Researcher: The target is GTPase activating protein homolog 4 (mgp4) from Dictyostelium discoideum.

Target sequence: IPIEEIMFKQKSKFPNLDIPYILVLLVNLIKKLDNGMGMKTEGIFRIPGHTSEVNALKKLINEQGEYQFPPDLYSIHPIASLLKLWLREMPQPLIPNYVYDKSLECQSIEEFIVFFKFLPASNQKIITYLAGFLNELVQPDNVVTSKMNLDNVAMVFAPSFLRCDSQDMILANVDREKTLVKLIIEGYLKLS

Starting nanobody: EVQLVESGGGLVQPGGSLRLSCAASGFTFSDYAMGWFRQAPGQEREFVAFISWSGGSTDYSDSAKGRFTISRDNAKNTVYLQMNSLKPEDTGVYFCAASRDYYTEGDFYDYWGQGTQVTVSS

Predicted complex (target, then binder):
Amino acid sequence: IPIEEIMFKQKSKFPNLDIPYILVLLVNLIKKLDNGMGMKTEGIFRIPGHTSEVNALKKLINEQGEYQFPPDLYSIHPIASLLKLWLREMPQPLIPNYVYDKSLECQSIEEFIVFFKFLPASNQKIITYLAGFLNELVQPDNVVTSKMNLDNVAMVFAPSFLRCDSQDMILANVDREKTLVKLIIEGYLKLS
Amino acid sequence: EVQLVESGGGLVQPGGSLRLSCAASGFTFSDYAMGWFRQAPGQEREFVAFISWSGGSTDYSDSAKGRFTISRDNAKNTVYLQMNSLKPEDTGVYFCAASRDYYTEGDFYDYWGQGTQVTVSS
Repeated sequence: IPIEEIMFKQKSKFPNLDIPYILVLLVNLIKKLDNGMGMKTEGIFRIPGHTSEVNALKKLINEQGEYQFPPDLYSIHPIASLLKLWLREMPQPLIPNYVYDKSLECQSIEEFIVFFKFLPASNQKIITYLAGFLNELVQPDNVVTSKMNLDNVAMVFAPSFLRCDSQDMILANVDREKTLVKLIIEGYLKLS
Repeated sequence: EVQLVESGGGLVQPGGSLRLSCAASGFTFSDYAMGWFRQAPGQEREFVAFISWSGGSTDYSDSAKGRFTISRDNAKNTVYLQMNSLKPEDTGVYFCAASRDYYTEGDFYDYWGQGTQVTVSS
């Protein structure tokens, strides 16, 4: 469903939250589970959650409207998979297609900010939130155990941020997409 | 040029087995998750199985679980689908696909083979 509809429906329960609650829920679950060690999980965001568990979580969230999850029903991999999947399934990508080509030319976070500030407010807030989380995820004290460094995280998250509309350009743009996501993660403080 | 070339399809009786292969070229195979999809005439393409970059993680559709096994050999740039206990409803064109991440939604895969026909009939 569109971001605008999500924000409208959640307004009564979360009037001060300016991003979809599902994102906050999934990020907080990742940080909270495994006795606070969720971000240290080996292969997080790279190892898939089982499809049945991802689908069950998705159905629970969609049908109940409540986001309270008993800790013993969840493991890290399905939650991480659902976070990426939720972003990929949005009607429009976080970085809209009208700036896709321009965004891939960026050599620095400052160049990205030039057009970032003209994106819809919801996109700006979601990108900033995710970049902050991913920056924390790739800190050395997490990476030593998770084995998911900045390059790895940028690679697996690129499809969640960007969508290439040209089949002929997908392979050519892989490294460019990864580089852009790395810039966003490293420079997230400048986005706010 | 990215190429995914499936082989191993054919006609088989119910209860039989087939092993599909998909040879990949034109990209760094070990950086990609691989999937198998199938399409029967007049039907939408449906997910069968995926396998992670290293081969350490796999998952299957409900209809494939317990009968099909996906595997990969990164040294040979090849992904396989071993299909056992085949049923008439398994009939269709089988495609291998590649993506930088794992998905059950085919629209999220970047590259596709041309497909190989599997026909299960007495």

Modeller: All structures and outcomes here are computed predictions, untested by experiment.

Researcher: Numbering each chain sequentially, what does S57V/Y111I do to the nanobody?

Modeller: Predicted affinity falls, so the starting design remains the reference. In CDR2, V57 rests on target P48 as serine does. In CDR3, isoleucine keeps touching target L171 but loses tyrosine's hydrogen bond to that residue's backbone and its packing against neighbouring I170. That may be the cost, though neither edit is tested alone.

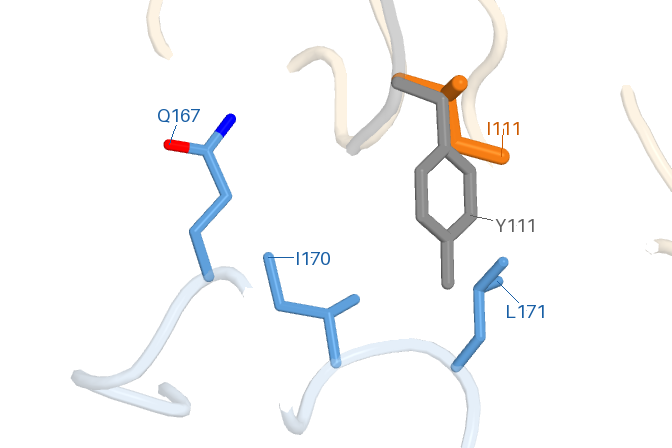
Y111I beside target Q167, I170 and L171, with the old side chain gray, the new one orange and target residues blue. The close-ups each come from a single predicted structure, whose polar contacts are dashed; the description keeps to bonds found in a majority of the models.

Researcher: What about F50L/S52T?

Modeller: This mutant is a slightly better predicted binder and becomes the reference. The two CDR2 positions trade roles at target P48: leucine only grazes the proline, while threonine, with its extra methyl group, settles against it. Binder Y103 loses a hydrogen bond to target R88.

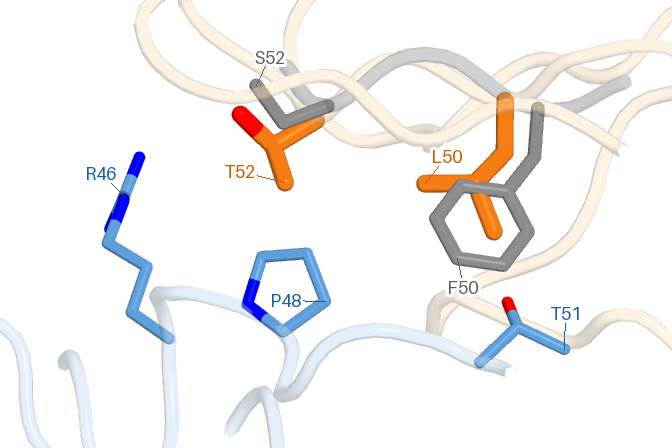
F50L/S52T with target R46, P48 and T51.

Researcher: And T52S/F108W?

Modeller: The predicted effect is probably negative, so the reference stands. Serine still meets target P48. In CDR3, phenylalanine lies against the target's helical L85, R88 and E89, whereas tryptophan misses L85. Binder Y102 also loses its hydrogen bond to target S81, so the larger ring may disturb the loop's fit.

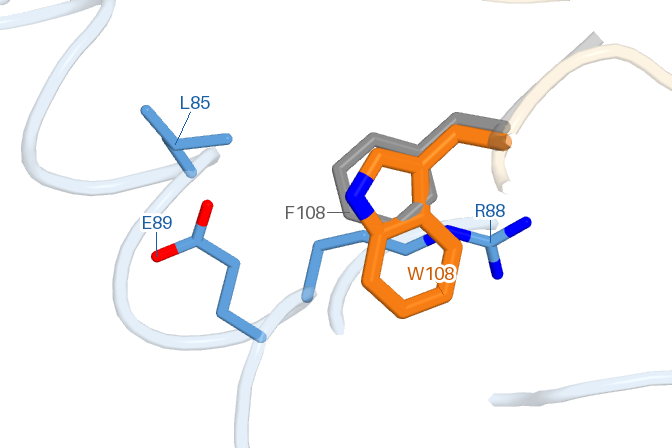
F108W with target L85, R88 and E89.

Researcher: How does L50F/D107E fare?

Modeller: The modelled interaction gets stronger, and both edits are kept. Phenylalanine restores close contact with target P48, now alongside binder T52. Position 107 has no lasting target contact with either side chain. Aromatic rings stack well on proline, making F50 the likelier contributor.

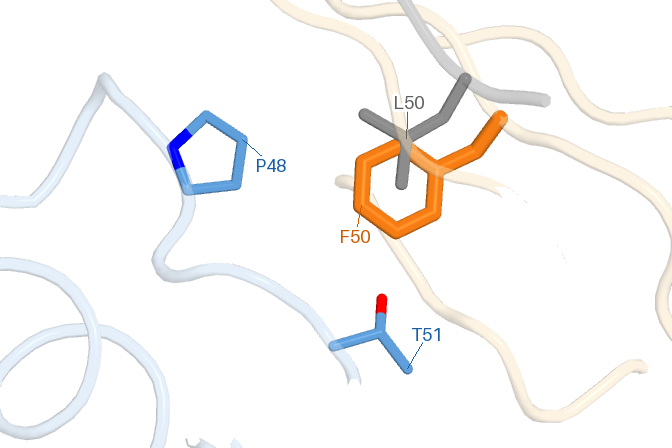
L50F with target P48 and T51.

Researcher: What happens with Y102L/E105Y/Y111I?

Modeller: Predicted affinity falls sharply, and the mutant is dropped. In the reference, Y102 touches target P48 and hydrogen bonds to S81 and K84, E105 pairs with target K58, and Y111 lies against target Q167, I170 and L171. The mutant cannot be placed reliably, so its contacts are unknown. Leucine lacks tyrosine's hydroxyl and E105Y removes a charge, but any of these edits could be responsible.

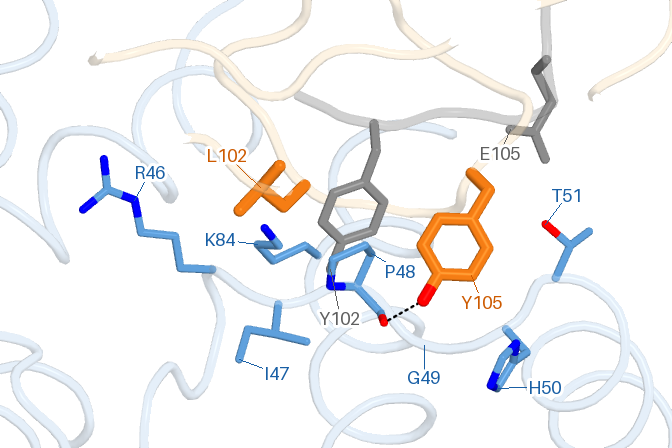
Y102L/E105Y with target residues including P48, T51 and K84.

Researcher: What of F27I/W53E/T104Q/F108Y?

Modeller: It is a poorer predicted binder and is set aside. Q104 keeps target T51 and adds a hydrogen bond to target N55, while Y108 adds contact with target L85. However, I27 in CDR1 only brushes target L171, where phenylalanine sits snugly, and E53 gives up tryptophan's packing on target R46 and V156. Losing those aromatic surfaces plausibly outweighs the gains.

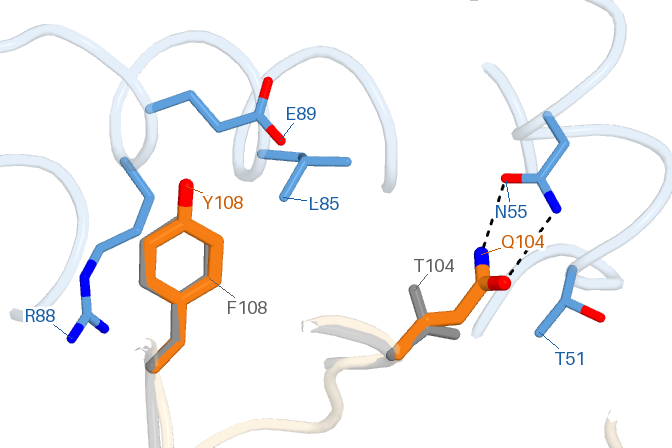
T104Q/F108Y with target T51, N55, L85, R88 and E89.

Researcher: And E107D/F108Y?

Modeller: Predicted affinity is essentially unchanged, and the reference stays. Position 107 still has no stable target partner. Tyrosine preserves the ring's contact with target R88 and E89 and adds a hydrogen bond to the latter, without evident net benefit.

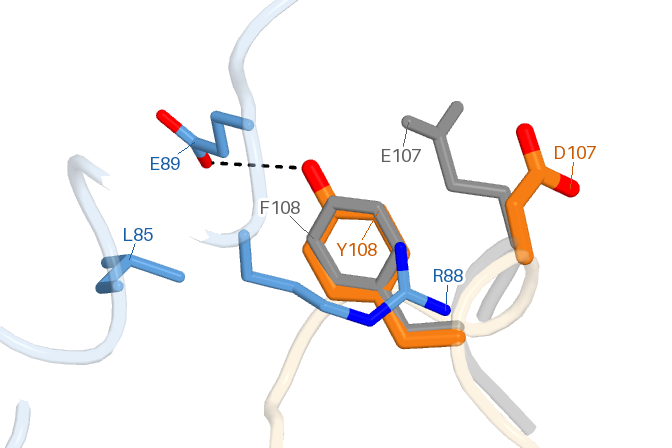
E107D/F108Y with target L85, R88 and E89.

Researcher: What does S54D/G55R/S57E/E107D do?

Modeller: It is expected to enhance affinity and becomes the reference. Where serine touches only target P48, E57 also reaches I47 and forms a salt bridge with R46 in that target loop. Binder R55 gains packing against R46 despite their like charges. D54 loses serine's faint contact there, and D107 stays free. The salt bridge is an appealing explanation, but its contribution is not isolated.

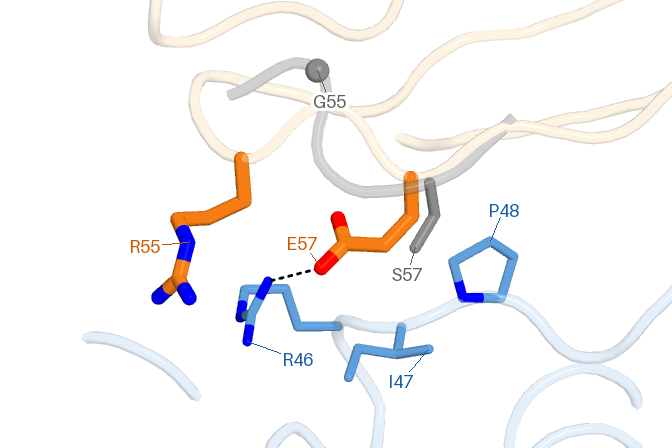
G55R/S57E with target R46, I47 and P48.

Researcher: How about F108R alone?

Modeller: The modelled interaction gets much weaker, so F108 stays. No dependable binding arrangement emerges. Phenylalanine lies against target R88 and E89; arginine removes that ring and could be repelled by R88, despite the acidic neighbour.

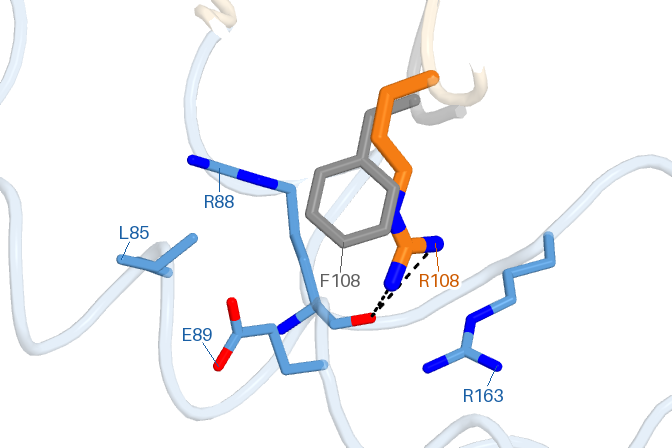
F108R with target L85, R88, E89 and R163.

Researcher: What follows from Y32W/E105Q?

Modeller: Predicted affinity rises, and both edits carry forward. In CDR1, tryptophan meets target L171 as tyrosine does, but offers a broader hydrophobic face. Q105 lightly touches target L85 and E89, where glutamate has no steady contact. Removing a negative charge near E89 may also help.

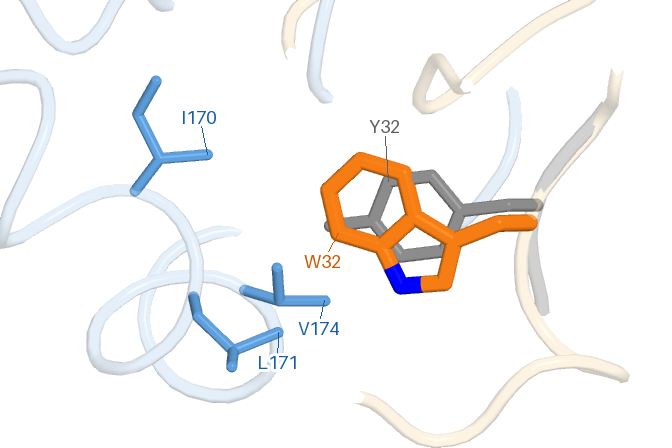
Y32W with target I170, L171 and V174.

Researcher: And W32Y/R55S/Q105P?

Modeller: This is a far poorer predicted binder, so the reference holds. Y32 still meets target L171, but S55 loses arginine's contact with target R46, P105 loses glutamine's light contacts, and the nanobody shifts on the target. Proline's constrained backbone might reshape CDR3, although the other edits could contribute.

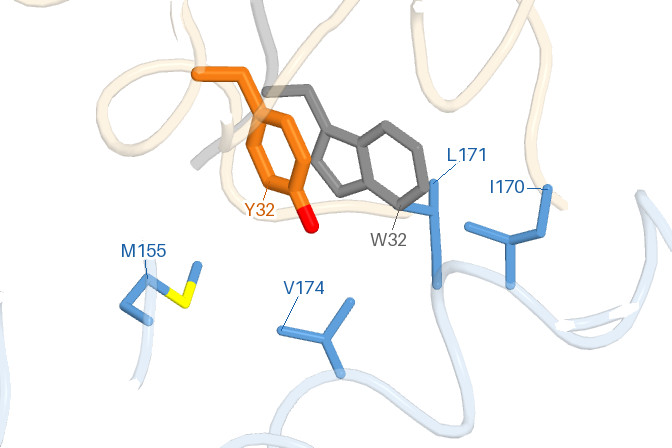
W32Y with target M155, I170, L171 and V174.

Researcher: What about W32F/R55S/Q105E?

Modeller: These edits are expected to reduce affinity and are not kept. F32 retains target L171, S55 replaces packing against target R46 with a hydrogen bond, and E105 loses touch with target L85 and E89. A smaller ring, lost arginine packing and restored negative charge are all possible causes.

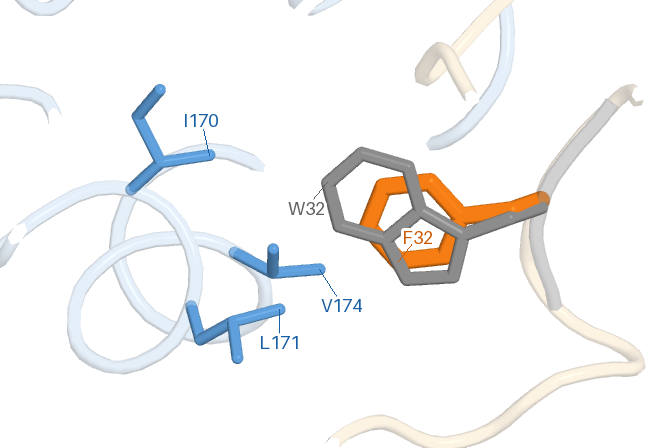
W32F with target I170, L171 and V174.

Researcher: How does D59F fare?

Modeller: The predicted effect is strongly negative, and D59 is retained. This CDR2 aspartate hydrogen bonds to both the backbone and side chain of target T51. Phenylalanine touches target P48, H50 and T51 but can make neither bond, and binder T52, W53 and E57 each lose some packing. Added bulk seems a poor substitute for that polar anchor.

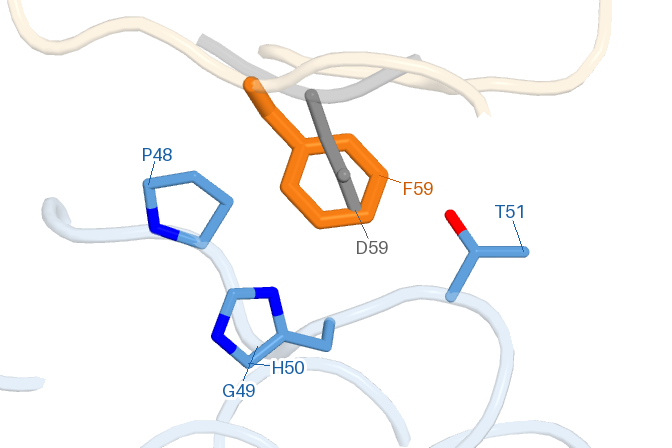
D59F with target P48, G49, H50 and T51.

Researcher: And R55S/Q105E/Y109F?

Modeller: Predicted affinity drops steeply, leaving the reference in place. S55 loses contact with target R46, and E105 no longer skims target L85 and E89. Position 109 has no persistent target contact with either ring. These modest changes do not explain the size of the drop.

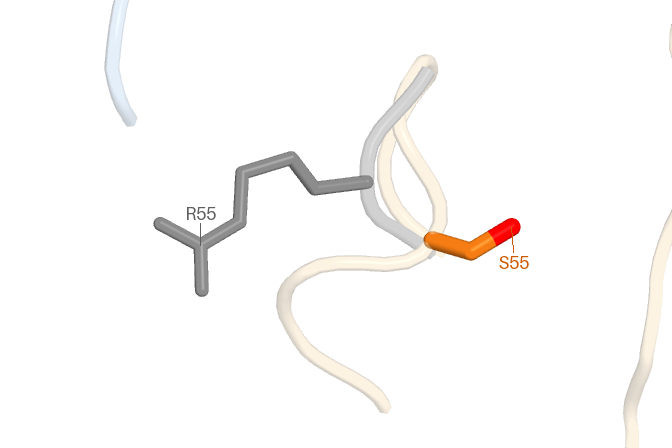
R55S, with the old binder laid onto the new pose and no target residue close enough to draw.

Researcher: Which design comes out best overall?

Modeller: The one carrying Y32W/S52T/S54D/G55R/S57E/E105Q. It is a far better predicted binder than the start, with a confidently modelled interface.

Final sequence: EVQLVESGGGLVQPGGSLRLSCAASGFTFSDWAMGWFRQAPGQEREFVAFITWDRGETDYSDSAKGRFTISRDNAKNTVYLQMNSLKPEDTGVYFCAASRDYYTQGDFYDYWGQGTQVTVSS

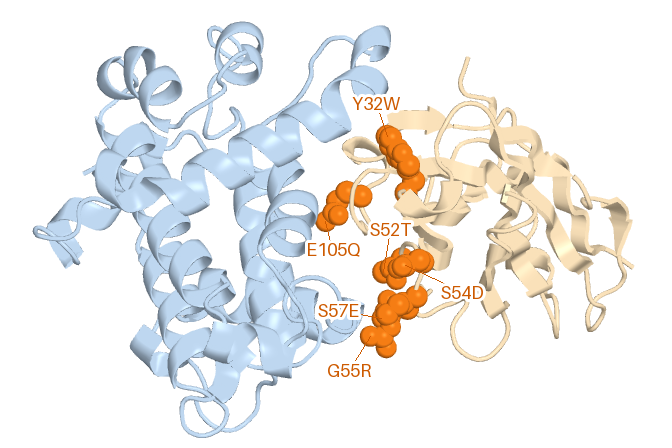
The whole final complex, with the target pale blue, the binder pale orange and side chains that differ from the start as orange spheres.

Researcher: What does this target want from a binder?

Modeller: The predictions favor a CDR2 that fits closely around the target's R46 to T51 stretch: F50 and T52 against P48, aromatic W53 and long R55 against R46, acidic E57 pairing with R46, and small, polar D59 bonding to T51.

In CDR3, they favor complementary charges, with R100 facing target E177 and D101 facing target K84. They also favor rings: Y102 at target P48 and S81, Y103 at target R88, and phenylalanine or tyrosine at 108 against target R88 and E89. Neutral Q105 appears to suit that neighbourhood. In CDR1, aromatic F27 and W32 cover hydrophobic target L171.

The clearest edits to avoid are D59F and F108R, each sharply lowering predicted affinity alone. Removing rings at binder positions 27, 53, 102 or 111, or introducing R55S, Q105P or Y109F, also looks unfavorable, though that evidence comes only from combined edits.